Client: The target is a DNA-packaging protein from Hyphomicrobiales: MGNVVIATLGPLYDLDEVKLHLRVEGNDDDTLIEAMMDAAEQQVLQYCNISLVPFGKEATFKVAALMAITAMYDNRAGEGEVSLPASSKNLINPYRWLRV

The starting design is an 80-residue minibinder: HKISEKELQKIIYNAMKEAVEEYKKSGRSRKSERWIRFKFRKIIEKNYKVYESIVELVKNDEEAQKRIQKFQLEALEALQ

Computed backbone of the complex, before any changes:
Amino acid sequence: MGNVVIATLGPLYDLDEVKLHLRVEGNDDDTLIEAMMDAAEQQVLQYCNISLVPFGKEATFKVAALMAITAMYDNRAGEGEVSLPASSKNLINPYRWLRV
Amino acid sequence: HKISEKELQKIIYNAMKEAVEEYKKSGRSRKSERWIRFKFRKIIEKNYKVYESIVELVKNDEEAQKRIQKFQLEALEALQ
């Protein structure tokens, strides 16, 4: 439902660079992190109500998604906030397609 | 500025070939599809004309989207 654009164009980041961002070593969380990668990409697109990252704004959306992954990963035990961080929203607000 | 769907397929195939060659040179042995598709995206996203042609082709045409996705995946399978 939510990943058609990603399947067409591919993901914004690879696993290794996300693990570097999170400062994670080892492979134990790889499957979990990959799920978070997909979820964060969906979050940033859903927040903006768009189907595709605007041309030339891939880095902006990537940073917004990485901050979302950090929030998810830091709260992977089920505590704390799981919504899109304010810092992510601030980066991508200019690209929001609001109703009407 | 519009690239035909057939020309897009040729561009997609060549970009996927480049991404798979990068994978083969990288020495990676696991979870290759995501990495290859990431590299494919990096190749495609650099070219405004190509990127916007894909956007225009698929944004209001679900069948075109399915055809492009199928072609992308078939290229990935053939090239690995």
């Amino acid at each position: 439902m939510g990943n058609v654009v990603i399947a067409t164009l591919g993901p914004l980041y690879d696993l290794d660079e996300v693990k570097l961002h999170l400062r994670v070593e080892g492979n134990d969380d790889d499957t979990l992190i990959e799920a978070m990668m997909d979820a964060a990409e969906q979050q940033v697109l859903q927040y903006c109500n768009i189907s595709l990252v605007p041309f030339g704004k891939e880095a902006t959306f990537k940073v917004a998604a990485l901050m979302a992954i950090t929030a998810m990963y830091d709260n992977r035990a089920g505590e704390g906030e799981v919504s899109l961080p304010a810092s992510s929203k601030n980066l991508i607000n200019p690209y929001r397609w609001l109703r009407v | 500025h519009k690239i035909s769907e057939k020309e897009l397929q040729k561009i997609i195939y060549n970009a996927m070939k480049e991404a798979v060659e990068e994978y083969k040179k990288s020495g990676r042995s696991r979870k290759s599809e995501r990495w290859i598709r990431f590299k494919f995206r990096k190749i495609i996203e650099k070219n405004y004309k190509v990127y916007e042609s894909i956007v225009e082709l698929v944004k209001n045409d679900e069948e075109a989207q399915k055809r492009i996705q199928k072609f992308q995946l078939e290229a990935l399978e053939a090239l690995q």

Consultant: All the structures and outcomes here are predicted by models, and none has been checked by experiment.

Client: The first trial changes the binder's R to V at position 37 and F to L at position 38. What happens?

Consultant: This is expected to hurt badly. Binder R37 hydrogen-bonds to the backbone of target I6 and A7, while binder F38 lies along the target loop from P11 to D14. The edited binder has no reliable placement, so its contacts are unknown. The starting design remains the template, meaning the best so far, which each trial builds on and is compared with.

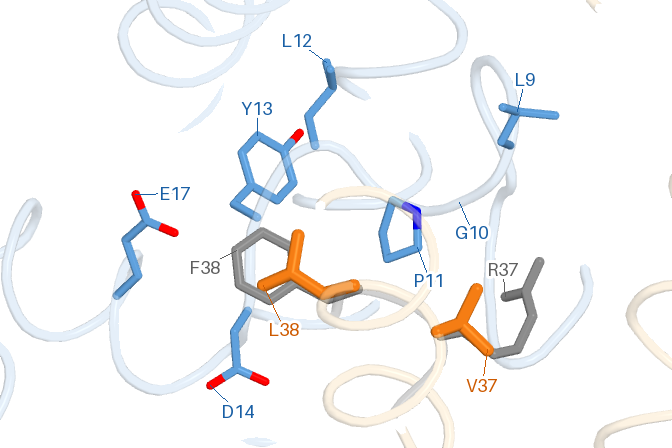
R to V at position 37 and F to L at position 38 beside target L9 to D14, with old side chains gray, new ones orange and target residues blue. Each close-up shows one of several predicted models, with close polar atoms joined by dashes; the text follows the consensus of the predictions, so the two can differ.

Client: What about F to E at position 38 with Q to A at position 65?

Consultant: That is also expected to hurt severely, and the model cannot place the binder with confidence. Binder Q65 only grazes the target, so replacing the well-packed F38 ring with a charged group is the likelier cause.

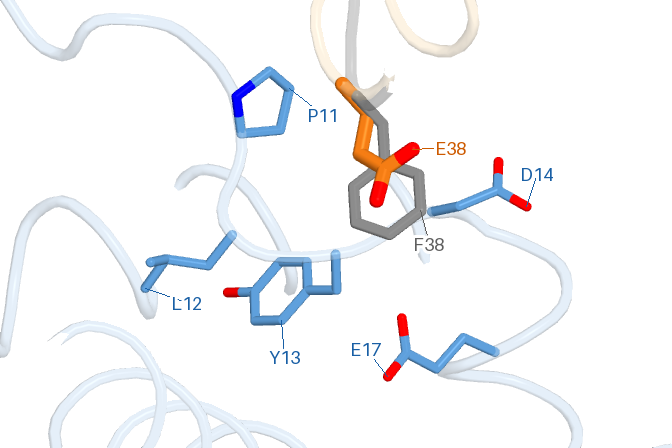
F to E at position 38, with target P11 to D14 and E17.

Client: And F to L at position 40 with E to R at position 45?

Consultant: Little change is expected. Binder R45 turns a like-charge pairing with target E58 into a salt bridge, but binder L40 loses the ring's contact with target L9. The gain and loss may cancel, and the template stays.

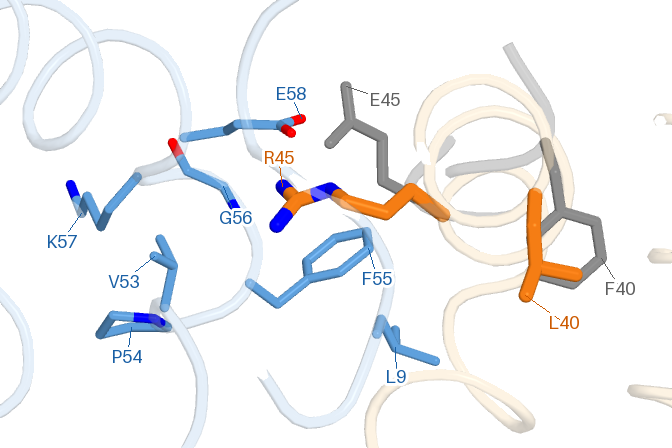
E to R at position 45 and F to L at position 40, with target L9 and E58.

Client: How does R to F at position 34 fare with R to H at position 37?

Consultant: The pair is expected to hurt. Binder F34 rests against target P11, E34 and M37 but gives up arginine's salt bridges to target E34 and D38. Binder H37 loses the backbone hydrogen bonds. The added packing apparently cannot replace those polar contacts.

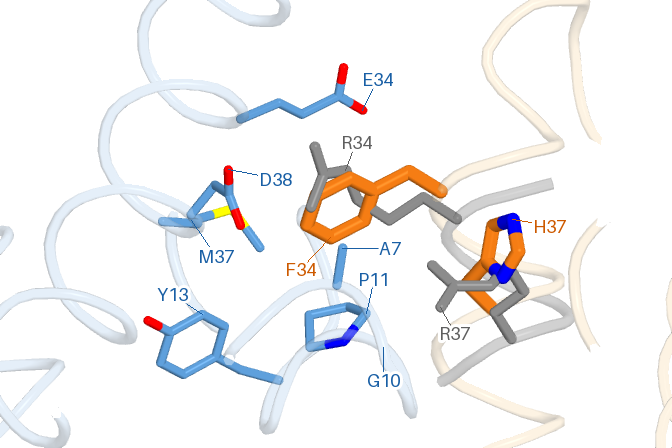
R to F at position 34 and R to H at position 37, with target A7, P11, E34 and D38.

Client: What does R to N at position 28 do with Q to E at position 65?

Consultant: It should make little difference. Binder N28 loses the salt bridge to target D16, but binder K31 takes it up, which may compensate. Binder E65 settles against target V4. Neither edit is kept.

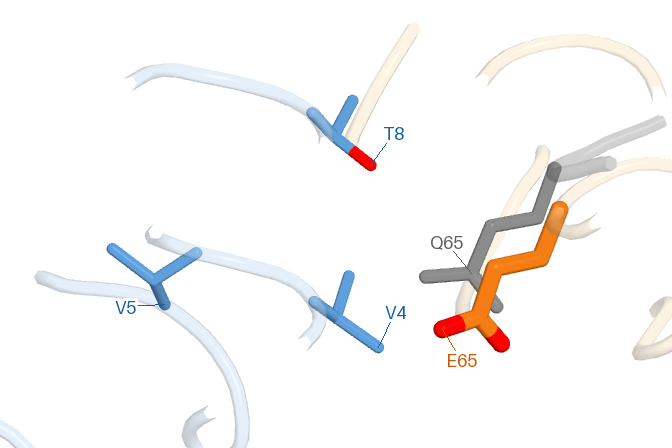
Q to E at position 65, with target V4, V5 and T8.

Client: Next is R to H at position 34 with F to R at position 38.

Consultant: These edits are expected to hurt. Binder H34 hydrogen-bonds to target D38 but lacks the old salt bridges. Binder R38 still follows the loop and forms a salt bridge with target E17, yet sits near the positive target K62. That repulsion or the lost bridges could be responsible.

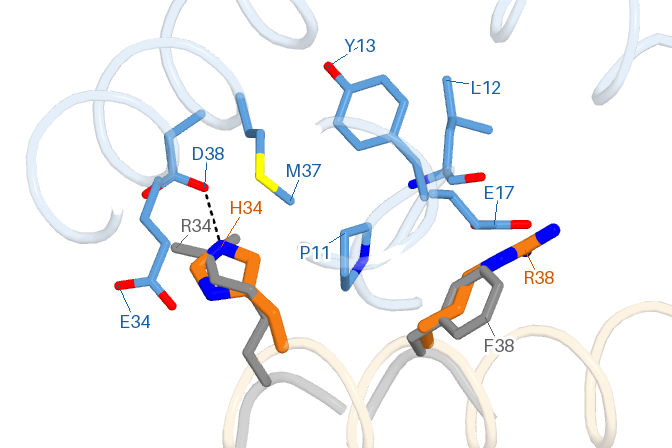
F to R at position 38 and R to H at position 34, with target L12, E17, E34 and D38.

Client: And R to Q at position 37 with F to K at position 38?

Consultant: Again, this is expected to hurt. Binder Q37 loses the backbone hydrogen bonds. Binder K38 makes salt bridges with target D14 and E17, but approaches target K62 and no longer covers target P11 and L12. Charge pairing seems a poor substitute for the ring.

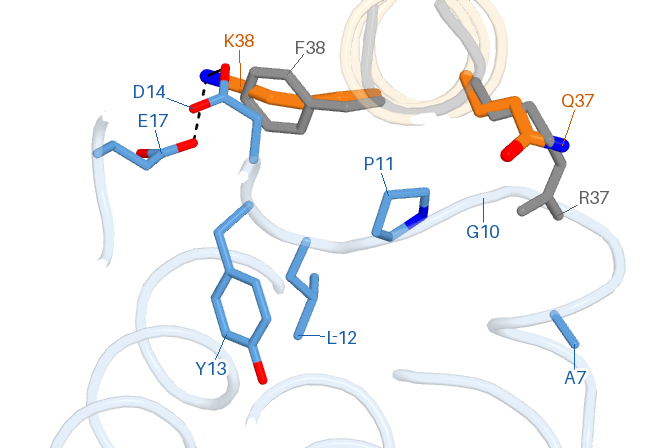
F to K at position 38 and R to Q at position 37, with target P11, D14 and E17.

Client: What about R to Y at position 30 with V to E at position 55?

Consultant: This is expected to help, and both edits enter the template. Binder R30 has a salt bridge to target D30 but lies near the positive target K19. Tyrosine sheds both interactions and only brushes target D16. Binder E55 leans on target L52, as valine does. Relief of repulsion may contribute, though neither edit is tested alone.

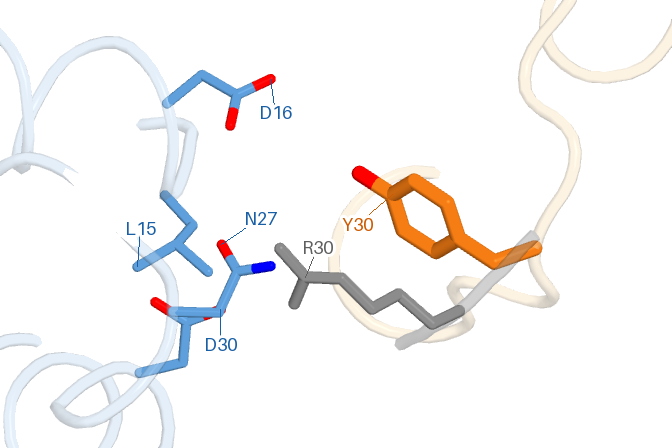
R to Y at position 30, with target L15, D16, N27 and D30.

Client: How about R to E at position 37 with Q to K at position 65?

Consultant: No real change is expected, so the template stands. Binder E37 loses the backbone hydrogen bonds, and binder K65 touches target S51 without glutamine's hydrogen bond. Binder R41 gains a bond to the backbone of target T8, perhaps compensating. Arginine at position 37 thus appears dispensable in this setting.

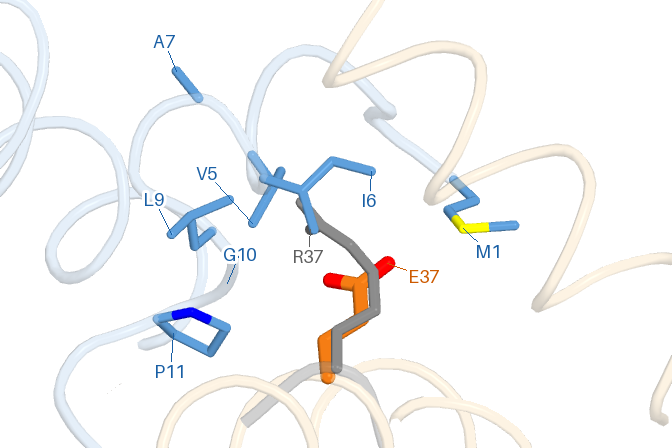
R to E at position 37, with target M1, A7 and L9 to P11.

Client: What follows from E to I at position 45 and I to R at position 68?

Consultant: They are expected to hurt greatly. Binder I45 removes the like charge beside target E58, but binder R68 loses isoleucine's packing against target T8. The binder shifts, and its Q65 lets go of target T8 and S51. That disruption plausibly outweighs any electrostatic relief.

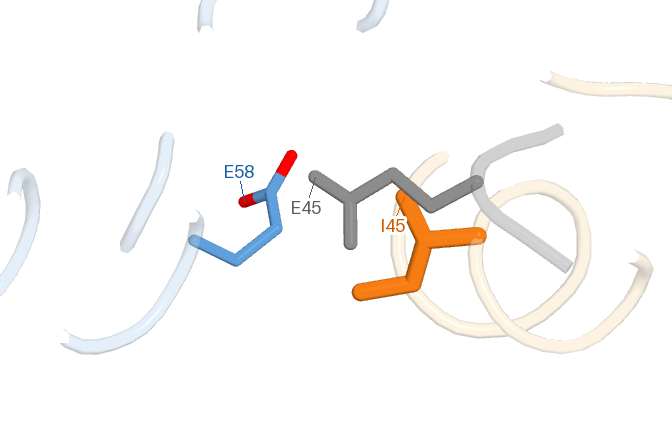
E to I at position 45, with target E58.

Client: And R to Y at position 41 with Q to A at position 65?

Consultant: This trial is expected to hurt. Binder R41 lies against target L9, G10 and L12, bonds to the G10 backbone and pairs with target E41. After the edits the binder docks differently, with Y41 reaching target N3, V5 and I6, and A65 meeting target F55. Arginine may help fix the orientation.

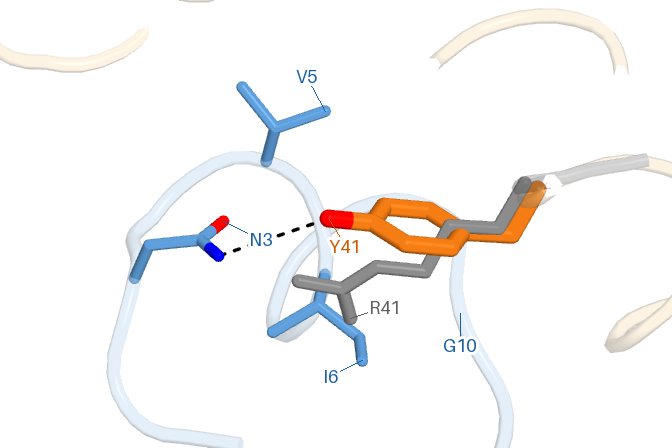
R to Y at position 41, with the old binder laid onto the new pose beside target N3, V5, I6 and G10.

Client: What about Y to F at position 51 with E to A at position 55?

Consultant: The expected effect is about neutral, and neither is adopted. Binder F51 loses the hydrogen bond to the backbone of target V53 but still contacts target L9, L52 and F55, suggesting the ring matters more than the hydroxyl. Binder A55 hardly reaches target L52, at little apparent cost.

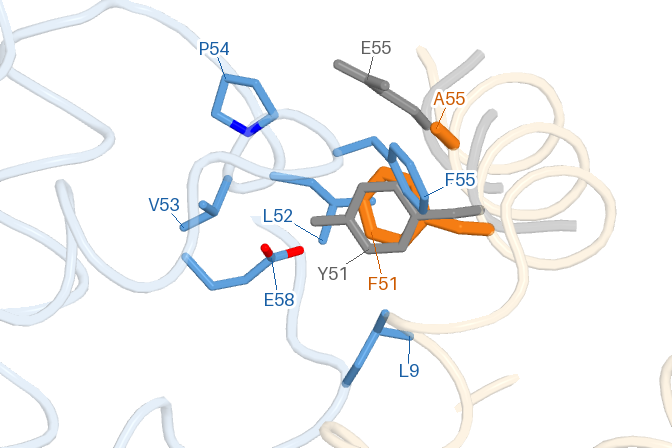
Y to F at position 51 and E to A at position 55, with target L9 and L52 to F55.

Client: Next is K to Y at position 31 with Y to E at position 48.

Consultant: Together they are expected to help, and both join the template. Binder position 31 has no stable target contact before or after, and binder E48 sits against target F55 as tyrosine does. These contacts do not explain the gain.

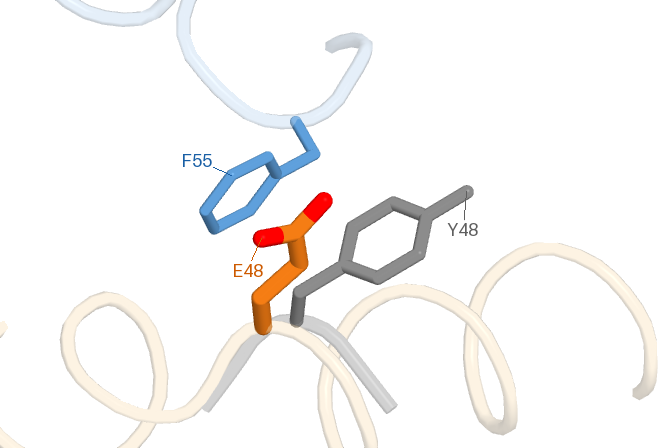
Y to E at position 48, with target F55.

Client: Then what of E to F at position 48 with V to H at position 58?

Consultant: That is expected to hurt a great deal. Binder F48 keeps the contact with target F55, while binder H58 presses on target L52, which valine only skims. Histidine may crowd that spot, or losing glutamate may matter, but the contacts leave it unresolved.

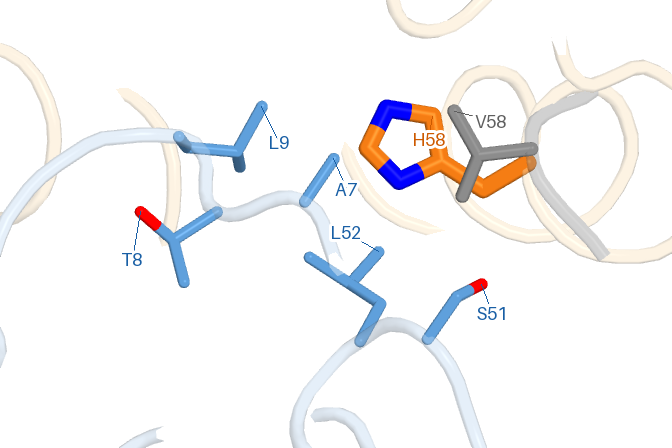
V to H at position 58, with target T8, S51 and L52.

Client: And I to R at position 44 with V to I at position 58?

Consultant: These are expected to hurt severely, leaving no dependable pose. In the template, binder I44 lightly touches target L9, and binder V58 grazes target T8, S51 and L52. Larger side chains might disturb the binder's own helix packing.

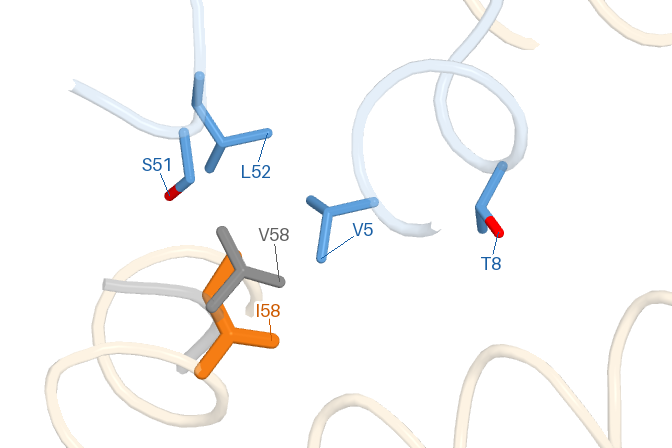
V to I at position 58, with target V5, T8, S51 and L52.

Client: How does F to G at position 38 do with Q to K at position 65?

Consultant: It is expected to hurt badly. Binder G38 gives up nearly all contact with target P11 to D14, and glycine also tends to destabilize helices. Binder K65 trades contacts with target V5 and S51 for T8. Since that lysine appears in an earlier neutral pair, glycine is the stronger suspect.

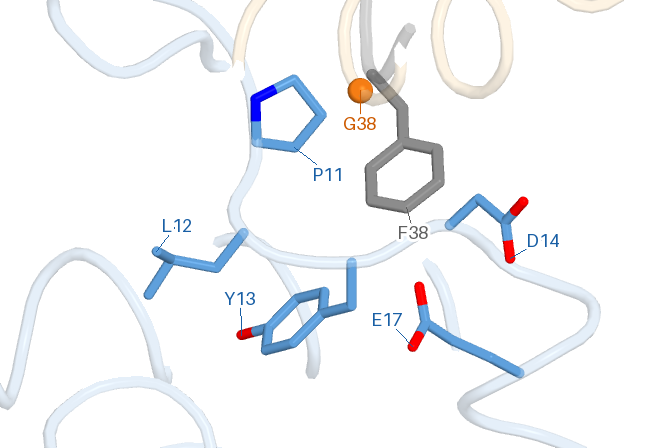
F to G at position 38, with target P11 to D14 and E17.

Client: What about F to Y at position 38 with F to V at position 40?

Consultant: The combination is expected to hurt. Binder Y38 preserves the loop contacts, whereas binder V40 no longer reaches target L9. Yet that contact also disappears in the neutral trial with binder L40, so the added hydroxyl or valine's poorer fit to a helix may matter too.

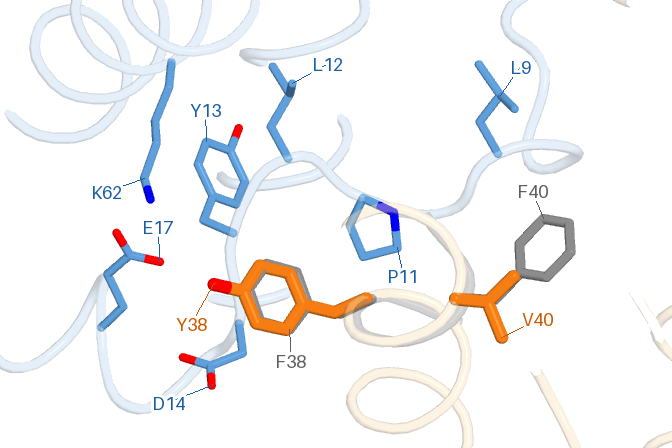
F to Y at position 38 and F to V at position 40, with target L9 and P11 to D14.

Client: And Q to P at position 65 with Q to L at position 69?

Consultant: This is expected to help, and the template takes both. Binder P65 nestles against target I6 and S51, replacing glutamine's contact with target V5 and hydrogen bond to S51. Binder L69, like the glutamine, makes only glancing contact. Binder E55 gains a hydrogen bond to the backbone of target F55. A closer local fit may explain the gain, but neither edit can claim it alone.

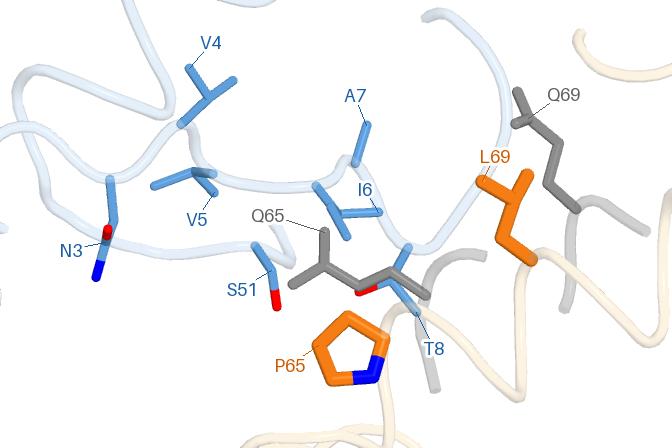
Q to P at position 65 and Q to L at position 69, with target V5 to T8 and S51.

Client: What does N to P at position 14 do with I to V at position 44?

Consultant: It is expected to hurt. Binder position 14 has no lasting target contact either way, and binder V44 just brushes target L9, as isoleucine does. Proline may disrupt the first helix, and binder P65 also loses its contact with target S51.

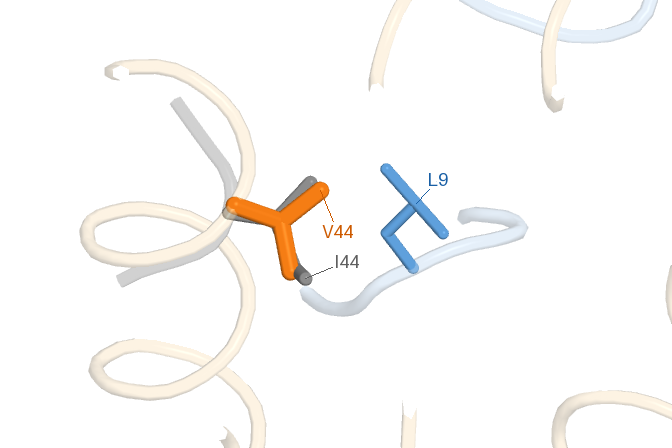
I to V at position 44, with target L9.

Client: Which design is best overall?

Consultant: The current template, which is predicted to be far better than the start. It carries R to Y at position 30, K to Y at position 31, Y to E at position 48, V to E at position 55, Q to P at position 65 and Q to L at position 69.

Its sequence is: HKISEKELQKIIYNAMKEAVEEYKKSGRSYYSERWIRFKFRKIIEKNEKVYESIEELVKNDEEAPKRILKFQLEALEALQ

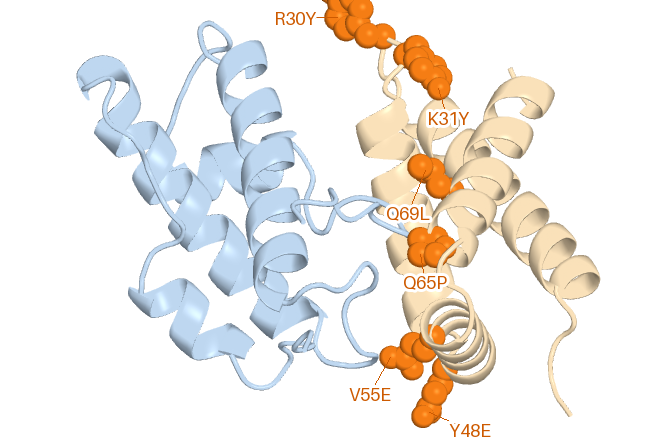
The final complex, with the target pale blue, the binder pale orange and side chains that differ from the start as orange spheres.

Client: So what does this target want from a binder?

Consultant: The predictions favor a helix laid along the target loop from L9 to D14, with binder F38 supplying an aromatic face and R41 both packing and bonding to the backbone. Arginine at binder position 34 suits the acidic target E34 and D38. Binder R37 also bonds to the loop, but seems more replaceable.

Binder rings at positions 40 and 51 cover target L9, the latter also meeting target L52 and F55, while binder I68 rests on target T8. Around this core, the predictions favor three binder pairs: Y30 with E55, Y31 with E48, and P65 with L69.

They argue against replacing binder F38, R34 or R41, putting arginine at position 44 or 68, enlarging position 58 or placing proline at position 14, though each warning comes from paired edits. Above all, they favor preserving the packing against the target loop over trading it for new salt bridges.